Substitutions in an antibody Fv designed against Immunity protein 7

The target was Immunity protein 7: MFEYHGWITVRETAEDDDDDARLQEIVDGIAARIRELDSPYLLDLRWMNGEAFIHLGGFRNHHDPKIPAFFREVGQRAPGSYGLLHLWDDEDPGRENEFRVLRLVRGRVAEDTETLLSPCIPVLEDPFTPSA

The starting Fv, numbered sequentially along each chain, was: VH: EVQLVQSGAEVKKPGASVKVSCKASGYTISWYFTHWVRQAPGQGLEWIGGIILVADNIVYRRKFQGRVTMTADTSTSTVYMELSSLRSEDTAVYYCARIYPGSDDEVWGQGTLVTVSS VL: DVQVTQSPSSLSASVGDRVTITCRSSQSHEESKFYNPRSWYLHKPGKAPQLLIYEAKYRASGVPDRFSGSGSGTDFTLTISSLQPEDFATYYCMQEYDDILTFGQGTKVEIK

In silico complex, binder last:
Amino acid sequence: MFEYHGWITVRETAEDDDDDARLQEIVDGIAARIRELDSPYLLDLRWMNGEAFIHLGGFRNHHDPKIPAFFREVGQRAPGSYGLLHLWDDEDPGRENEFRVLRLVRGRVAEDTETLLSPCIPVLEDPFTPSA
Amino acid sequence: EVQLVQSGAEVKKPGASVKVSCKASGYTISWYFTHWVRQAPGQGLEWIGGIILVADNIVYRRKFQGRVTMTADTSTSTVYMELSSLRSEDTAVYYCARIYPGSDDEVWGQGTLVTVSS
Amino acid sequence: DVQVTQSPSSLSASVGDRVTITCRSSQSHEESKFYNPRSWYLHKPGKAPQLLIYEAKYRASGVPDRFSGSGSGTDFTLTISSLQPEDFATYYCMQEYDDILTFGQGTKVEIK
Repeated sequence: MFEYHGWITVRETAEDDDDDARLQEIVDGIAARIRELDSPYLLDLRWMNGEAFIHLGGFRNHHDPKIPAFFREVGQRAPGSYGLLHLWDDEDPGRENEFRVLRLVRGRVAEDTETLLSPCIPVLEDPFTPSA
Repeated sequence: EVQLVQSGAEVKKPGASVKVSCKASGYTISWYFTHWVRQAPGQGLEWIGGIILVADNIVYRRKFQGRVTMTADTSTSTVYMELSSLRSEDTAVYYCARIYPGSDDEVWGQGTLVTVSS
Repeated sequence: DVQVTQSPSSLSASVGDRVTITCRSSQSHEESKFYNPRSWYLHKPGKAPQLLIYEAKYRASGVPDRFSGSGSGTDFTLTISSLQPEDFATYYCMQEYDDILTFGQGTKVEIK
């Protein structure tokens, strides 16, 4: 099982000197990329109160490398962007009951462990053990 | 259809410069990294650098820094690589490519032979 | 600078053989299922390189399932489980680090 939840605030630059026309160009490019991905799950880009936001989430049988790749790709195109992407893969040895967190800050992605919640509600804080 | 079409073969003398063009169709070049990779006769693939316009980011391999300049013209959907102070070891086929290592949707140009000879 | 060393530099094999090619990077990425920017390419004379494997282990669209990739620590490998006539070519690994691409030296796979 592969479960993911995330959001991104899309920013052209990390500095106070935003360019609205350049941000719109970036957002239009991300929108085109989202259409090319053709995800069957939540992948939404919209303007809210003059800011651009992405929300994504899904639940699949197996890991999809295009999801974390898209998250990183947004940082590459929009270097002022920040956000979080929580990822769980029950086929990841030693991390079967653990959310991993991709943290986007200033266009760069780092990976951390979620310490507040685990993905398996019936066995919270226990390692996930697949049925044999 | 997404494709990259490069300028034709060039013959140059040592000390000259060459500017290779890479015209994209089917996508907006400013939104993607365009990389340049070369292969000299009998040698492997060698990365030169890459450019992504919307992020205002240009990265050169250290070996080429000071000799290479990458530019783009969004109105013609064309990326350029200029290599100066040419030497005989710069004789190679030069490729432009749209590469993102996190996915499989990359695109390569057909290659441009640059020959440097006296 | 990141260095990527590929071995072997060449090999001779017959159709049906299992082939393994290894690359070693001088700089380790943090090991993660969600970030492993390592690729494998097939290259034939007169053609552009062809992507086989991305993110260390995922086959590119249209690549046969006899090609597989793996990576651990500083090492990553390409395996061809049963070599076919069209597979005689030169293979390159590539790793990305901070927007810098580094290719291995290549492995020429020749018919025995």

All structures and binding changes were predicted by computation, and none was confirmed by measurement.

Step 1 modified the binder through VH L53→P, VH I99→V and VL D99→T, and its predicted affinity fell. VL T99 lost the aspartate's salt bridge to target R108, and VH P53 lost a backbone hydrogen bond to target R22. VH position 99 made no lasting contact either way. Either loss could have contributed, and the starting design remained the running best.

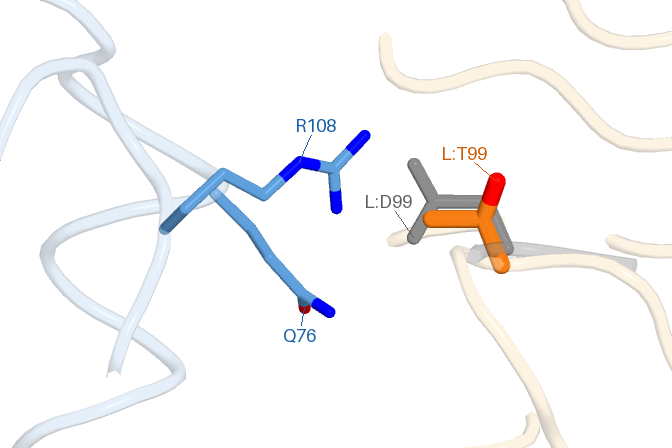
VL D99→T is shown with target Q76 and R108, with the old side chain gray, the new one orange and target residues blue. Throughout, dashed lines are the polar contacts of just the one model drawn; some don't hold up in repeat predictions, and the text doesn't count them.

In step 2, calculations indicated that VL Y54→F was roughly neutral toward complex formation. Both rings rested against target P65, suggesting that the hydroxyl of this framework tyrosine added little. Tyrosine was retained.

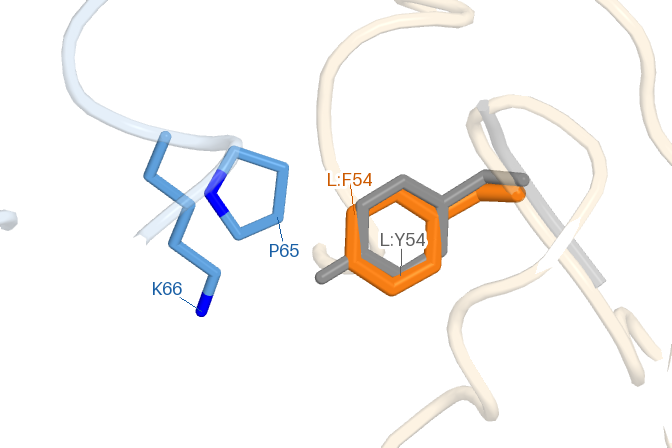
VL Y54→F is shown with target P65 and K66.

Step 3 evaluated VH I52→S, and the prediction was strongly unfavorable. This CDR-H2 isoleucine had only grazed target Q76 and R77, and the variant could not be placed reliably on the target. Such light contacts did not explain the drop, although the nonpolar side chain may have supported the loop's shape. The substitution was discarded.

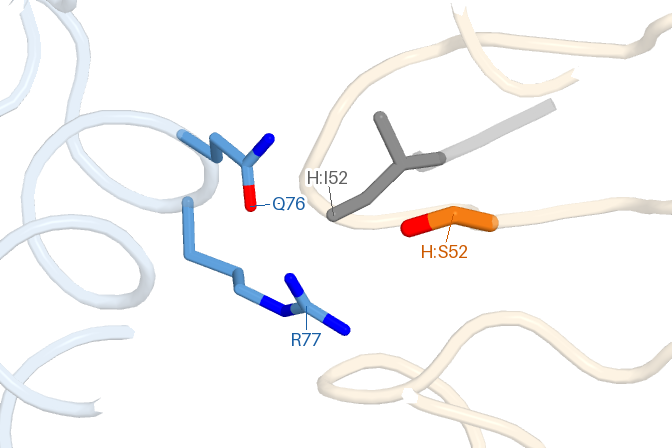
VH I52→S is shown with target Q76 and R77.

Step 4 introduced VH L53→P, VL Y35→M and VL E96→D, and predicted affinity rose. In CDR-L1, VL Y35 had lain against target R72, whereas the flexible methionine reached nonpolar target P68, L102 and V109. In CDR-L3, VL D96 formed a salt bridge with target R72 that the longer glutamate had not made. VH P53 again lost the bond to target R22, so the VL changes seemed the likelier contributors, though neither was isolated. All three entered the running best.

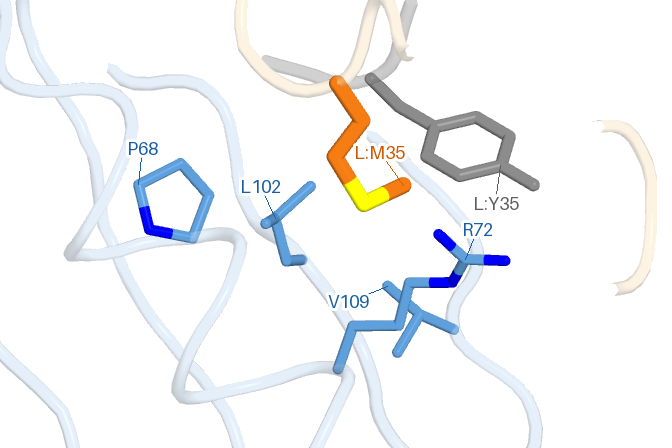
VL Y35→M is shown with target P68, R72, L102 and V109.

In step 5, calculations indicated that VH D56→G, VH S103→D and VL D99→Y disfavored complex formation. VL D99, by now salt-bridged to target R72, gave way to a tyrosine that hydrogen-bonded to the backbone of target R72 and G107. VH D103 gained salt bridges to target R33 and K66, VH position 56 stayed peripheral, and VH W31 lost packing. The losses apparently outweighed the new bonds, and the set was dropped.

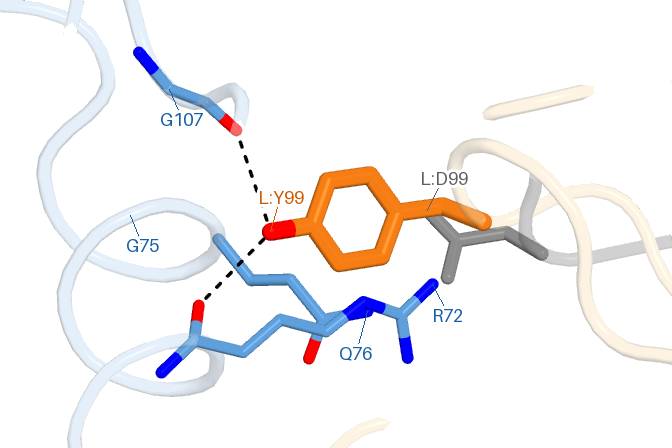
VL D99→Y is shown with target R72, G75, Q76 and G107.

Step 6 evaluated VH Y32→D, VL E55→D and VL Y58→R, and the prediction was unfavorable. In CDR-H1, VH D32 lost the tyrosine's hydrogen bond to target E36, an acid poorly matched by another acid. Both new CDR-L2 residues stayed against target P65 and hydrogen-bonded to target H63, but the aromatic packing of VL Y58 on that histidine disappeared. Losing either tyrosine may have mattered, and the running best was unchanged.

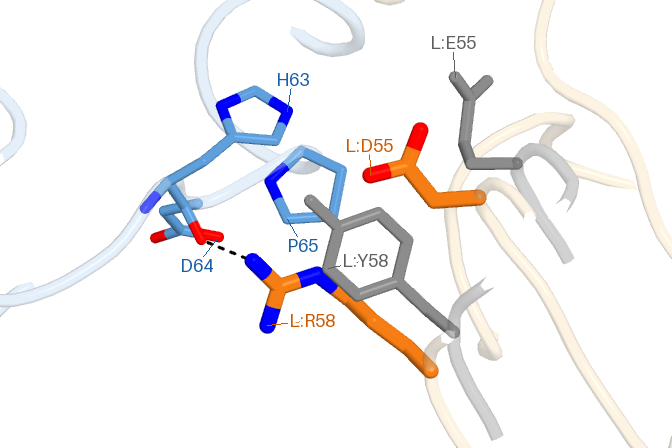
VL Y58→R and VL E55→D are shown with target H63, D64 and P65.

Step 7 applied VH A55→G, VH D105→S and VL Y58→D, and predicted affinity fell sharply. The original residues had supplied, respectively, packing against target R77, a salt bridge to target R33, and packing against target H63 and P65. No dependable model of the new complex emerged, so the cause remained unresolved. None was kept.

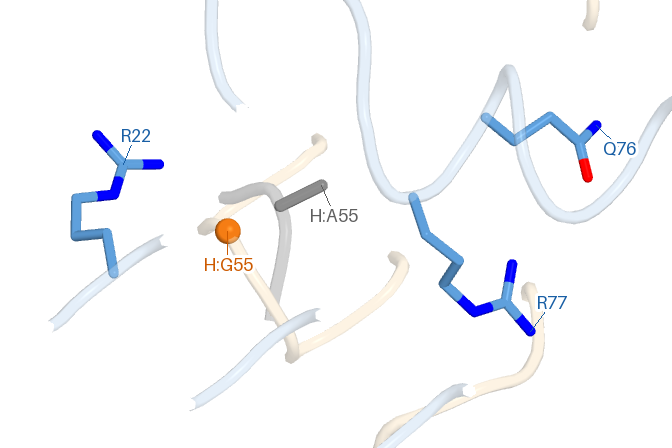
VH A55→G is shown with target R22, Q76 and R77.

In step 8, calculations indicated that VH Y100→L favored complex formation. The CDR-H3 tyrosine had pressed against target R33 and E73 and hydrogen-bonded to the latter, while leucine only brushed them. Elsewhere, VH I52 settled against target Q76 and VH D56 gained a salt bridge to target R22. The local contacts did not explain the gain, but the smaller side chain may have let CDR-H2 seat more closely. This variant became the running best.

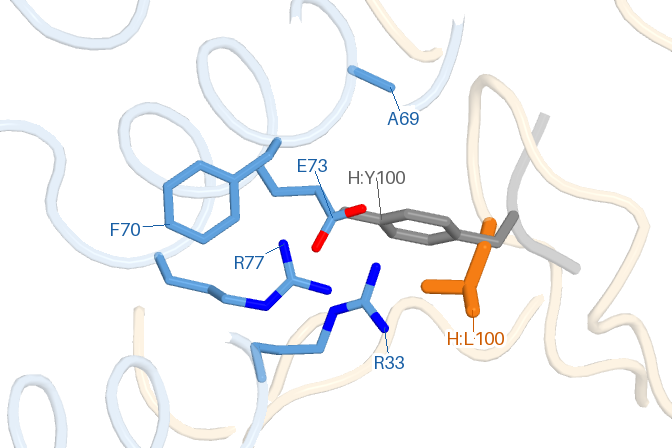
VH Y100→L is shown with target R33, A69, F70, E73 and R77.

Step 9 evaluated VH I52→S with VH G102→M, and the prediction was strongly unfavorable. Methionine added CDR-H3 packing against target P68, A69 and R72, where glycine had offered little, but VL M35 lost its contact with that arginine. Serine gave up the isoleucine's contact with target Q76. Given step 3, the serine could have accounted for the drop, leaving the methionine's effect unknown. Both were discarded.

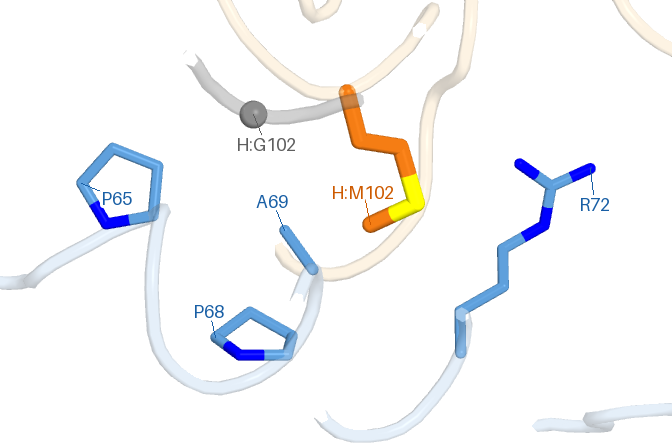
VH G102→M is shown with target P65, P68, A69 and R72.

Step 10 modified the binder through VH W31→F and VL F34→Y, and predicted affinity held about steady. VH F31 preserved contact with target E25 and G29 and the backbone hydrogen bond to target R77. VL Y34 stayed among target H63, P68, L87 and R100. Both sites appeared to accept another aromatic ring, but the running best was retained.

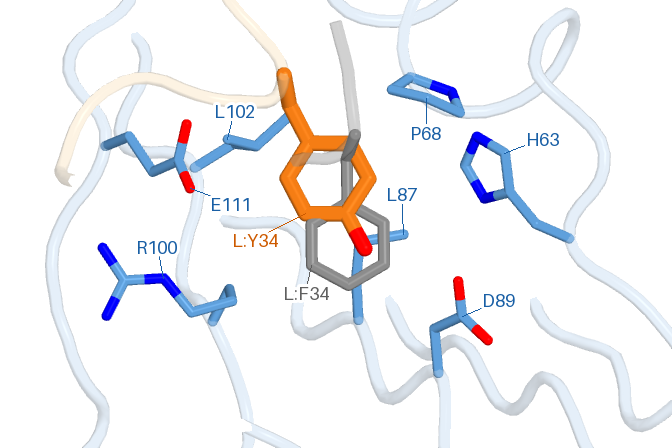
VL F34→Y is shown with target H63, P68, L87, D89, R100, L102 and E111.

In step 11, calculations indicated that VH A55→Y, VL F34→V and VL D96→E strongly disfavored complex formation. The variant had no reliable binding geometry, so only the former contacts offered clues. Tyrosine may have been too bulky where alanine met target R77, and valine too small for the phenylalanine's broad site. Glutamate had earlier lacked the aspartate's salt bridge to target R72. The set was dropped.

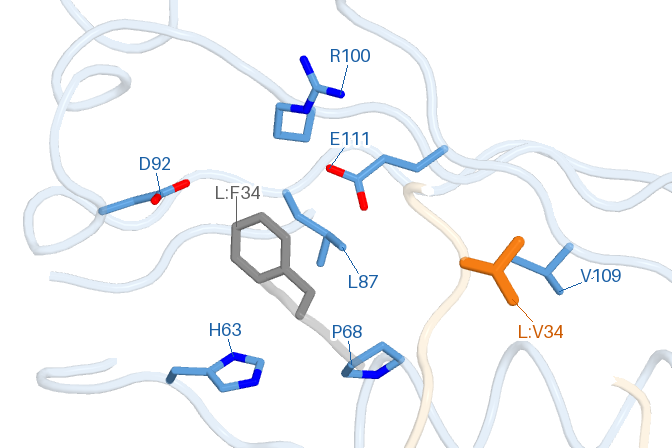
VL F34→V is shown with the variant laid onto the earlier design's pose, beside target residues including H63, P68, L87 and R100.

Step 12 evaluated VH I52→N with VL F34→Q, and the prediction was unfavorable. VH N52 no longer lay against target Q76. VL Q34 hydrogen-bonded to target H63 and E111 but lacked the ring's packing against target F2, H63, P68 and D89. Polar amides seemed poor replacements for nonpolar bulk at one or both sites, and neither was kept.

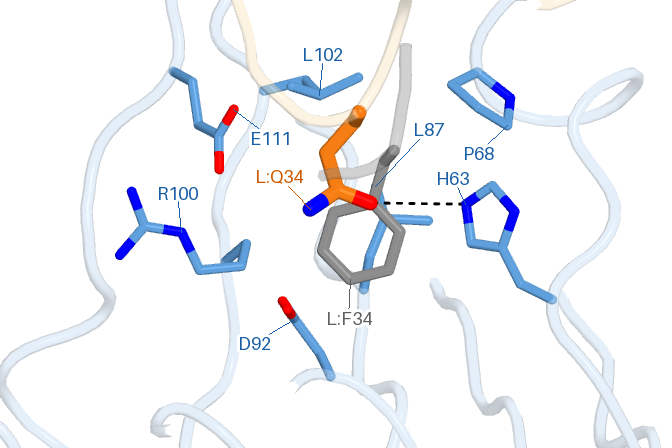
VL F34→Q is shown with target residues including H63, P68, L87, R100 and E111.

Step 13 introduced VH Y32→R and VH G102→N, and predicted affinity fell sharply. VH R32 traded the hydrogen bond to target E36 for a salt bridge to target E73, but also brought its positive charge near target R77. VH N102 lay against target P65 and A69, while CDR-H2 lost contacts with target R22 and R77. Repulsion or loss of the glycine's flexibility may have been responsible. The running best stood.

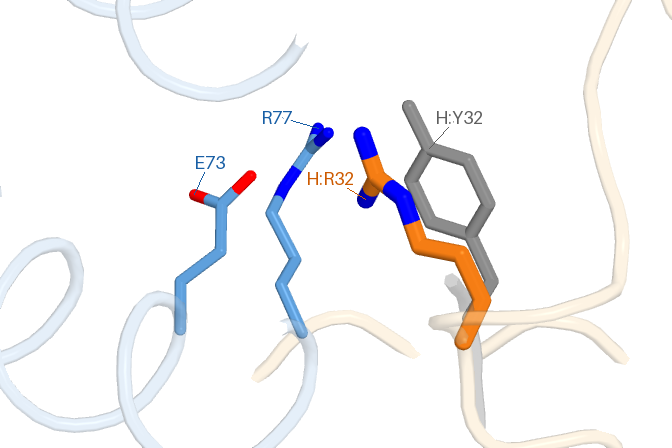
VH Y32→R is shown with target E73 and R77, with the old binder laid onto the new pose.

In step 14, calculations indicated that VH N57→R and VL H29→D favored complex formation. VH N57 had skimmed target Q76, the arginine sat near the like-charged target R108, and VL position 29 made no stable contact before or after. These contacts did not explain the gain, which may have been indirect. VH W31 added contacts with target E25 and A32, and VH P101 with target Q76, although some polar contacts were lost elsewhere. Both substitutions were kept.

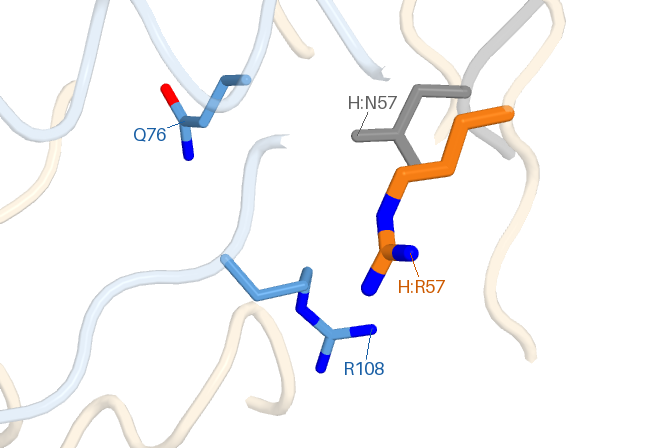
VH N57→R is shown with target Q76 and R108.

The best design overall carried VH L53→P, N57→R and Y100→L together with VL H29→D, Y35→M and E96→D. Its interface was modelled with confidence, and it was predicted to bind far better than the starting Fv.

Its sequence was: VH: EVQLVQSGAEVKKPGASVKVSCKASGYTISWYFTHWVRQAPGQGLEWIGGIIPVADRIVYRRKFQGRVTMTADTSTSTVYMELSSLRSEDTAVYYCARILPGSDDEVWGQGTLVTVSS VL: DVQVTQSPSSLSASVGDRVTITCRSSQSDEESKFMNPRSWYLHKPGKAPQLLIYEAKYRASGVPDRFSGSGSGTDFTLTISSLQPEDFATYYCMQDYDDILTFGQGTKVEIK

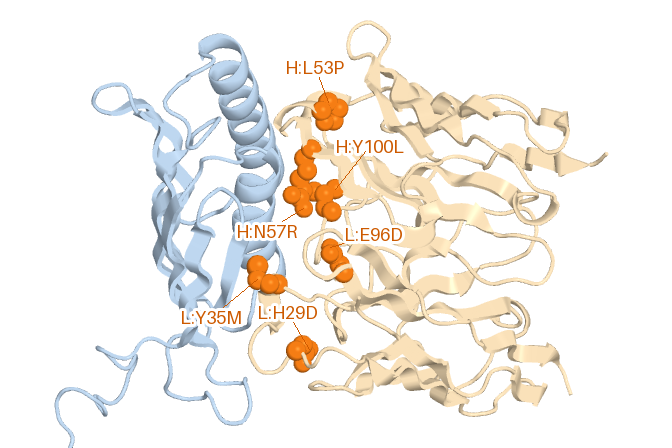
The whole final complex is shown with the target pale blue, the binder pale orange and side chains that differ from the start as orange spheres.

Overall, the predictions favored aromatic rings at VH 31, against the target helix around G29, and at VL 34, among target H63, P68, L87 and R100. The favored designs also placed methionine at VL 35 against target L102 and V109, and rings at VL 54 and VL 58 over target P65. Aspartates at VL 96, VL 98, VL 99 and VH 105 paired with target R72, R108 and R33. Single substitutions gave the clearest preferences: isoleucine over serine at VH 52, and leucine over tyrosine at VH 100. With less certainty, because the changes came in groups, the predictions argued against small or polar replacements for the VL 34 ring, charges at VH 32 or VL 58, larger residues at VH 102, and removal of the aspartates at VL 96, VL 99 or VH 105. New hydrogen bonds or salt bridges often failed to improve predicted binding when existing packing was lost.